Sequence changes in a three-layered contact surface: a minibinder against a MoaB/Mog domain-containing protein

The surface covered by the binder was a mixed one. A target helix offered nonpolar side chains flanked by charged ones, neighboring strands formed a largely greasy floor, and a loop with an exposed tyrosine and several polar groups closed one edge. The target was a MoaB/Mog domain-containing protein from a marine sediment metagenome, and the binder was a helical minibinder of 86 residues. All structures and outcomes described here were computed from predicted complexes and their modelled interfaces; none was measured.

Target sequence: MKAEIISIGSEILRGQISDTNSNFIVKKLVELSIDVEHISAVSDNPESLLSTLKQALQRSDLIITTGGLGPTEDDITYQTITRALNLKLIKYPEAEKNLKRILKKINKRIFPSNLKQVYLPEGAKIIINQYGTAPAMILEKDNKIICSFPGVPPEI

Starting design: MEEEEEKERFEEFLKEQIEQFREILKDANDPVYPLLAIIAILQQIEMVLNEEEREEAYEFFKEERDENGNPFFERLVELLEERYFR

The predicted pose of the binder on its target:
């Protein structure tokens, strides 16, 4: 099994934060005898991410993305994955329930940009965080495994 | 009283992580799936929990056992210890 990690976000490309999360993930994959042959950093530009994802899908069995799962228009990871795999984004009721609960707790209104966070690729197993709005996912498609994690926090 | 409510919410968060991990394990056909789920939980701990809450989570997961009495989150406990406590 060959693995590839794609770190998504302009902060990494501009040296504003360190990509220590990729190094950590690589170490754990090696413990399972999984070879990591590519580590990429890509901007939150849709065409750049799509191109990188298509290359990864041609050459790797396990694709891990980090970042791009927030509510802003620059958060494009799940949308771009569905474009690359010809899948649909679907609403996950458990993600919507969690988002509404979080926003109600902090007395915030639900805006359309928040609702995008409850749409994930069809067929995904999602991992909900009761204290966060961005679910992680594990998706198996066409004998590929795609896993998407939220972005890393800034280094102290 | 407010502290009791916070503790109950925190423990519910930890129990939810266990439940999600169990669901991923039901369908795990490849040993990579458990690892990916553990990494997701670790990242959520990093993003959500302050240092004091991380210590409480470590102790909570350290004591968790499966139906056979085996350590359930042994691997997550190892990663937490490696990253935050050594």

In the starting design, helices 1 and 2 of the binder made most of the contacts. Helix 1 ran along the target loop, with F13 against Y131, E16 hydrogen-bonded to Q130, and Q20 and I24 over I127. Helix 2 crossed the strands and the target helix: Y33 and L36 met I138, I39 and A40 met F149, and L35 and L42 lay against the target helix at L29, L32 and F24. Helix 4 contributed at the rim, where R75 and E82 formed salt bridges with E31 and K28. Each variant below was compared with the best design so far, called the parent, and replaced it only if predicted to be better.

1. The first variant carried the mutations F13D/Q17R/L35V and was predicted to be strongly deleterious, so the starting design remained the parent. In the parent, F13 lay against the target's Y131, Q17 only grazed I128, and L35 covered K28, L29 and L32. The variant's pose was too uncertain for its new contacts to be read. A likely contributor was F13D, which put a charged group where an aromatic ring had met the tyrosine, although the three mutations were not separated.

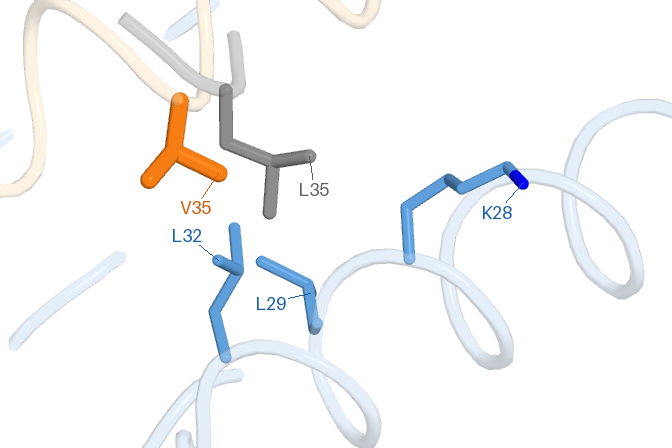
Close-up of L35V with target residues K28, L29 and L32; the old side chain is gray, the new one orange and the target blue. Here and below, any dashes link polar atoms that lie close in one sampled model; the text goes by what most predictions agree on, which may be fewer bonds.

2. Q17F/L42R/E82Q came next, and predicted affinity decreased; the parent was kept. Binder residue L42, on helix 2, had rested on the target's F24, while E82 on helix 4 had formed a salt bridge with K28 and Q17 had made only slight contact with I128. No reliable pose was obtained for the variant. L42R probably hurt, since it placed a positive charge in a nonpolar contact, but E82Q also removed the charge needed for the salt bridge.

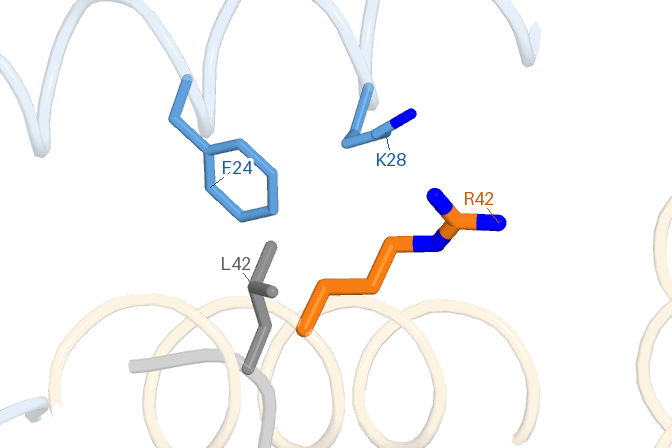
Close-up of L42R with target residues F24 and K28.

3. The variant E12L/D30L/R83I was predicted to diminish binding and was not carried forward. All three binder residues sat at the margin of the interface: E12 on helix 1 brushed Q130, D30 in the loop after it brushed M1, and R83 on helix 4 brushed F24. The replacements were all nonpolar, and their contacts could not be modelled with confidence. Such slight parent contacts do not explain the loss.

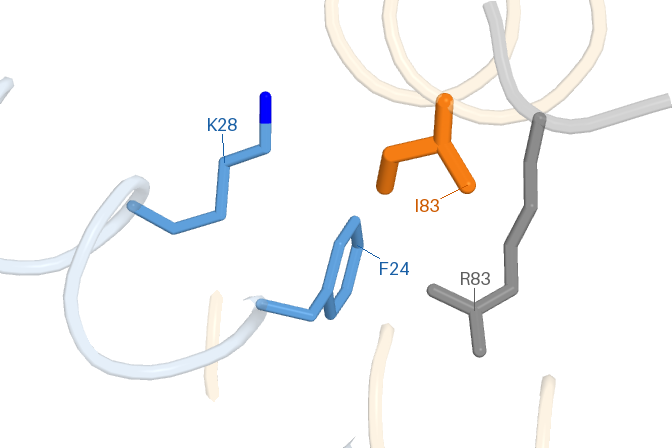
Close-up of R83I, laid onto the earlier design's pose, with target residues F24 and K28.

4. With V32A/L36P/R75H, predicted affinity decreased greatly, and the parent stayed in place. In helix 2, V32 had covered the target's I34 and L36 had been buried against I64, I138 and C147. In helix 4, R75 had paired with E31 despite the nearby positive charge of K28. The variant's own contacts were unclear. The most plausible cause was L36P, because proline disrupts helices and this one carried much of the interface.

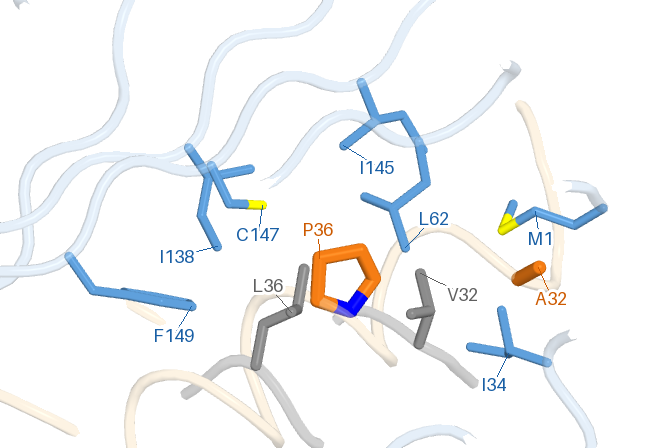
Close-up of L36P and V32A with target residues M1, I34, L62, I138, I145, C147 and F149.

5. E16S/A40S/R83F was also predicted to be strongly deleterious and was set aside. E16 had hydrogen-bonded to the target's Q130, A40 had sat on I127 and F149, and R83 had only skimmed F24. Again the variant's placement on the target was not dependable. The parent contacts alone do not show which mutation, or which combination, was responsible.

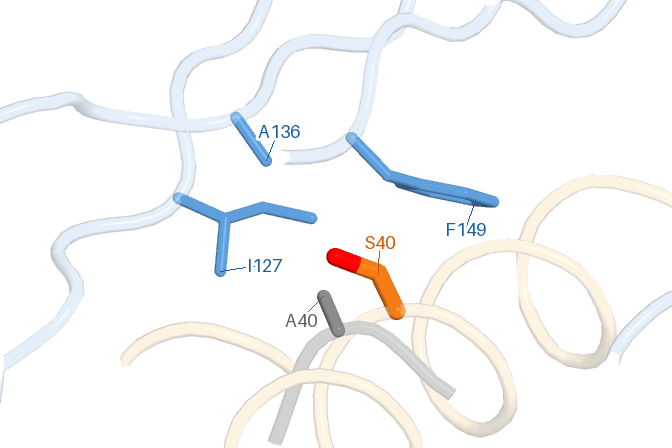
Close-up of A40S with target residues I127, A136 and F149.

6. The double variant E16Q/L35K was predicted to be beneficial and became the new parent. Q16 gave up the hydrogen bond to Q130 and lay on the target's I128 instead. K35 no longer touched K28 or L29; it kept contact with L32, reached I34, and its side chain hydrogen-bonded to the backbone of L32. The whole pose shifted, bringing R9 onto Y131, I39 onto L29, and the backbone of K26 into a hydrogen bond with K125. Lysine may have suited position 35 because its long chain combines nonpolar contact with a polar end, but the two mutations were not tested apart.

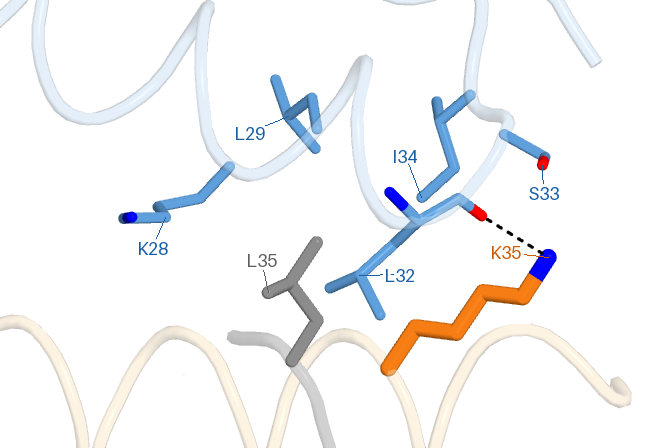
Close-up of L35K with target residues K28, L29, L32, S33 and I34.

7. Q20R/L36K was predicted to be strongly deleterious, leaving the parent unchanged. Q20 on helix 1 had covered I127 and I128 while its side chain hydrogen-bonded to the backbone of I128. L36, after the shift in pose, faced L62, I138 and C147 on the target strands. The new contacts could not be assigned. Placing lysine's charge among those nonpolar strand residues probably carried a cost, though Q20R may have added to it.

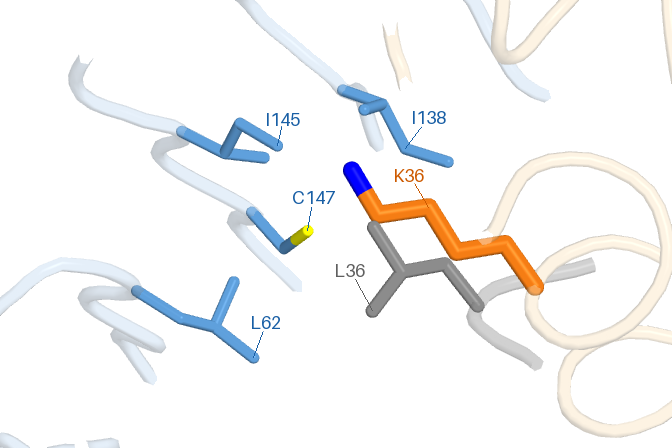
Close-up of L36K, laid onto the earlier design's pose, with target residues L62, I138, I145 and C147.

8. The variant R9W/L36Y/L42S was likewise predicted to diminish binding by a large margin, and was dropped. R9 had rested on the target's Y131, L36 on L62, I138 and C147, and L42 on F24 and K28. No trustworthy arrangement emerged for the replacements. One probable reason was L36Y, which brought a bulkier side chain with a polar hydroxyl to a nonpolar site; the effects of R9W and L42S remained unresolved.

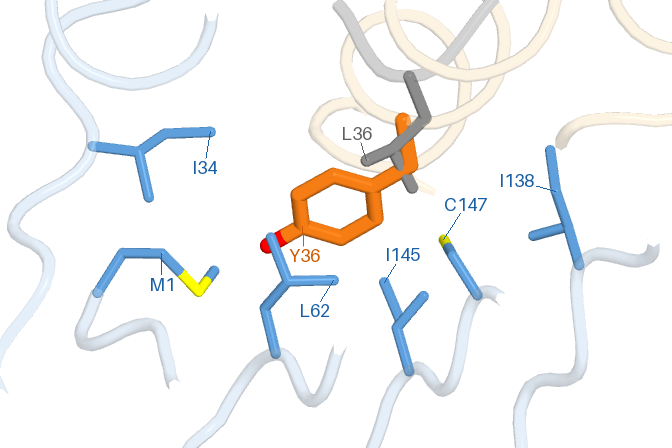
Close-up of L36Y with target residues M1, I34, L62, I138, I145 and C147.

9. Y33V/A40N/Q43L was predicted to boost binding, and it replaced the parent. V33 kept contact with the target's I138 and E140 but lost Y33's hydrogen bond to E140 and its packing on K125 and I145. N40 sat more firmly on I127 and F149, and L43 turned slight contacts with F24 and F149 into closer ones. The backbones of N29 and D30 gained hydrogen bonds to E140, while that of K26 lost its bond to K125, and I24 exchanged I138 for K125. Q43L plausibly helped, as leucine's nonpolar side chain matches the two phenylalanines, but credit cannot be divided among the three.

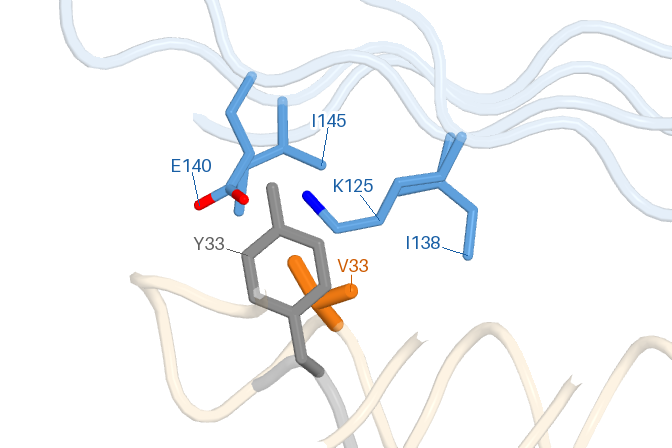
Close-up of Y33V with target residues K125, I138, E140 and I145.

10. N40Y/Q44H was predicted to be deleterious, so the parent was retained. Y40 held I127 and F149 and added contacts with A136 and P150, whereas H44 preserved the hydrogen bond to the target's N129 but not the packing on it. Elsewhere F13 gained Q130, but R9 lost Y131, Q16 lost I128, and the backbone of N29 lost its hydrogen bond to E140. The larger tyrosine may have gained local contact at the expense of the surrounding fit.

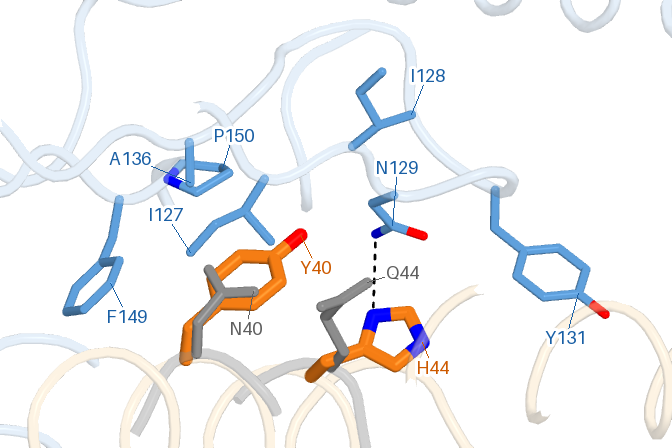
Close-up of N40Y and Q44H with target residues I127, I128, N129, Y131, A136, F149 and P150.

11. For N29D/N40S/L79V, predicted affinity decreased sharply, and the variant was rejected. D29 lost the backbone hydrogen bond to the target's E140 and lay near that residue's like charge. S40 kept F149 but not I127, and V79 on helix 4 moved from E31 and L32 to K28. M47 gained P153, while Q16 and R83 lost I128 and F24. Repulsion between D29 and E140 was a probable part of the loss, though not an isolated one.

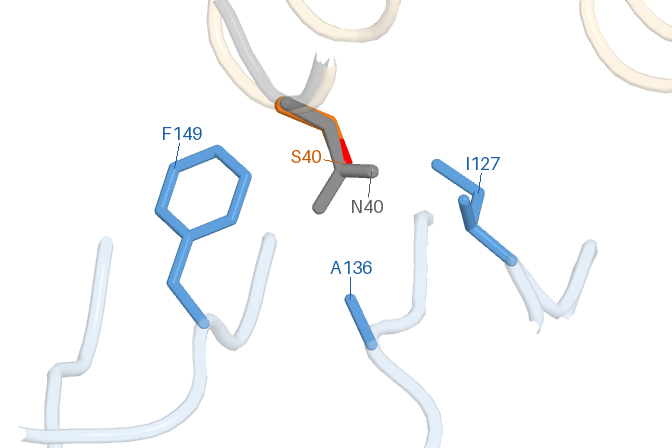
Close-up of N40S with target residues I127, A136 and F149.

12. E5D/I39M/L42G was predicted to be strongly deleterious and went no further. D5 lost a faint contact with the target's K105. M39 kept K28 and F149 and reached I25, but lost L29 and L32; G42 touched nothing, where L42 had covered F24 and K28. F13 gained N129, V33 gained I145, and N40's side chain hydrogen-bonded to the backbone of S148. Against these, R9 lost Y131, V32 lost I34, and K35 lost its hydrogen bond to L32. Glycine, having no side chain, probably left a gap beside F24.

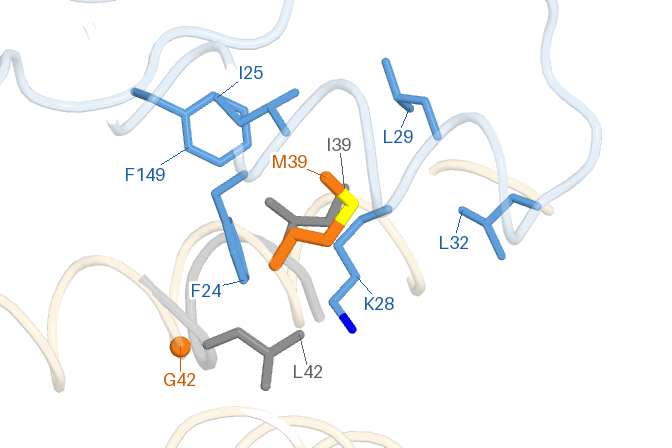
Close-up of I39M and L42G with target residues F24, I25, K28, L29, L32 and F149.

13. A large decrease in predicted affinity also followed K35F/L36W/M47I, and the parent was unaltered. K35 had lain on L32 and I34 with its side chain hydrogen-bonded to the backbone of L32, L36 had filled the site at L62, I138 and C147, and M47 had made no lasting contact. The variant's interface was not resolved convincingly. K35F may have contributed, since phenylalanine's side chain cannot form the hydrogen bond made by lysine, but L36W changed a central contact at the same time.

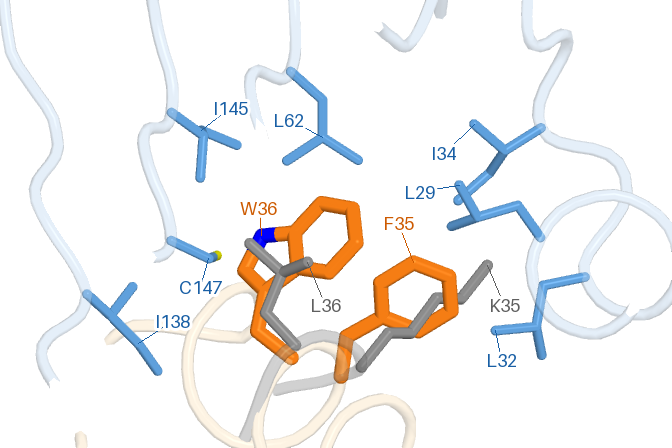
Close-up of L36W and K35F with target residues L29, L32, I34, L62, I138, I145 and C147.

14. V48T/L79Y/R83V was predicted to be strongly deleterious and was not adopted. T48 still met the target's Y131. Y79 exchanged E31 and L32 for K28, and V83 lost the contact with F24 that R83 had made despite its like charge near K28. M47 gained P153, but K35 lost both its hydrogen bond to the backbone of L32 and its contact with I34. Valine's shorter side chain may explain the lost contact at position 83; the size of the overall effect could not be assigned.

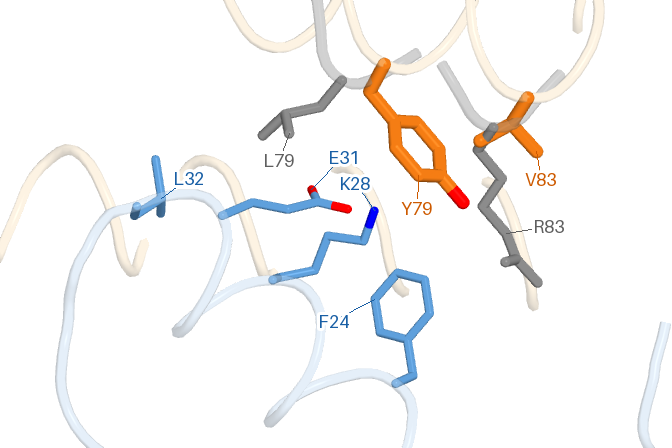
Close-up of L79Y and R83V with target residues F24, K28, E31 and L32.

15. The conservative pair D27E/D30E was predicted to be deleterious, and the parent was kept. E30 retained the backbone hydrogen bond to the target's E140 and the contact with I145. E27 still touched K125 lightly but no longer reached E140, and I24 lost K125. Charge was unchanged at both positions, and these small differences do not fully account for the result.

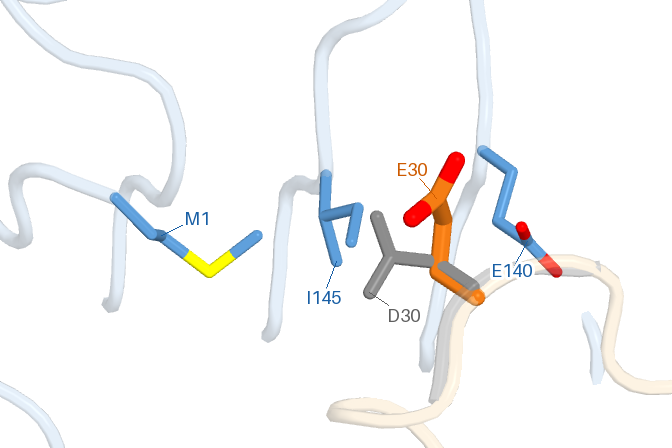
Close-up of D30E with target residues M1, E140 and I145.

16. V32E/Q44T was predicted to diminish binding greatly, so neither mutation was carried forward. V32 had been enclosed by the target's M1, I34 and I145, and Q44 had both packed on and hydrogen-bonded to N129. The variant could not be placed reliably. V32E was the likelier source of harm, because it brought a negative charge into a nonpolar site, although Q44T was not excluded.

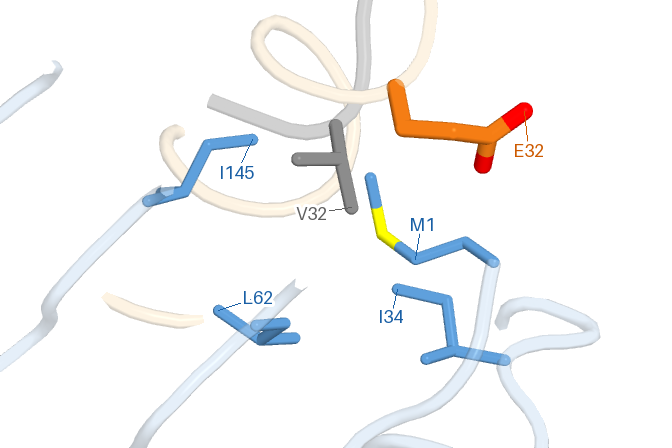
Close-up of V32E with target residues M1, I34, L62 and I145.

17. R9I/Q16S/M47Q was predicted to be beneficial and was adopted as the parent. I9 kept the contact with the target's Y131 that R9 had made, without the like charge near K105. S16 exchanged packing on I128 and Q130 for a hydrogen bond to Q130, Q47 gained one to N21, and the side chain of Q17 gained one to the backbone of I128. Relief of the repulsion near K105 may have helped, but the three mutations were not separated.

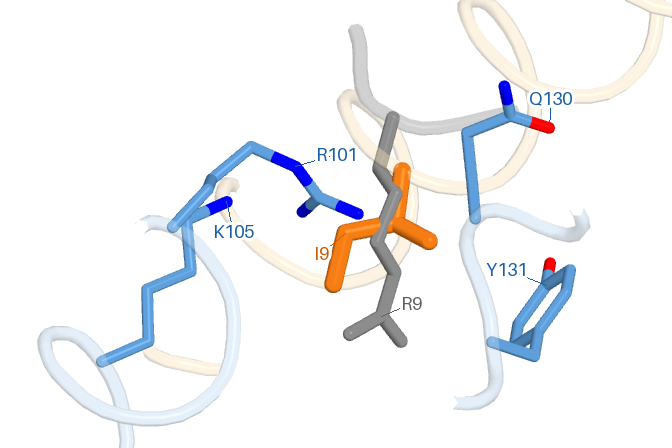
Close-up of R9I with target residues R101, K105, Q130 and Y131.

The variant R9I/Q16S/M47Q was the best design overall, and its predicted affinity was far greater than that of the starting design. Relative to the start it carried R9I, E16S, Y33V, L35K, A40N, Q43L and M47Q, and its modelled interface was confident.

Final design: MEEEEEKEIFEEFLKSQIEQFREILKDANDPVVPKLAIINILLQIEQVLNEEEREEAYEFFKEERDENGNPFFERLVELLEERYFR

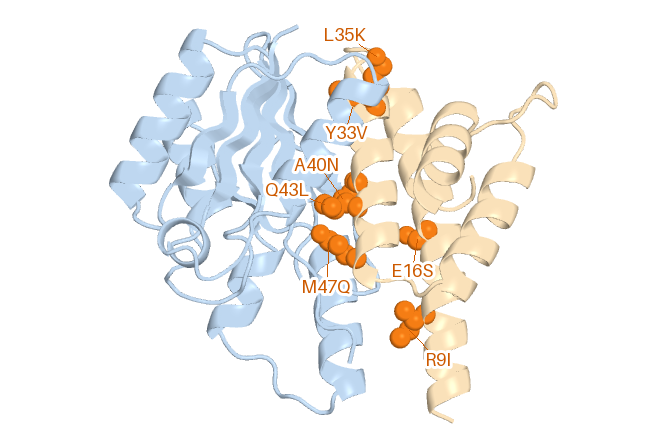
The whole final complex, with the target in pale blue, the binder in pale orange and the side chains that differ from the start as orange spheres.

Taken together, the predictions favored a binder whose second helix supplied a nonpolar core. L36 faced L62, I138 and C147, and every replacement tried there (proline, lysine, tyrosine and tryptophan) occurred in a strongly deleterious variant. L42 belonged beside F24 and K28; arginine, serine and glycine all accompanied losses. V32 and I39 were also best left nonpolar, and leucine at 43 was favored next to F24 and F149. These variants all combined mutations, so the lessons are consistent patterns rather than isolated effects.

Around that core, the target appeared to want selective polarity. Lysine at 35 was favored for reaching the backbone of L32, while valine and phenylalanine there fared poorly in combination. Asparagine at 40 was favored over the tyrosine and serine tried later. Along helix 1, F13 and I9 served Y131, and Q20 bonded to the backbone of I128. Serine at 16 depended on its context: it appeared in one strongly deleterious variant and in the final design. Q44 and Q47 supplied hydrogen bonds to N129 and N21.

The predictions advised against charge within the nonpolar strand site, a negative charge at position 29 near E140, and proline or glycine in helix 2. They also favored leaving D27, D30, L79 and R83 unchanged, although the contacts only partly explained why.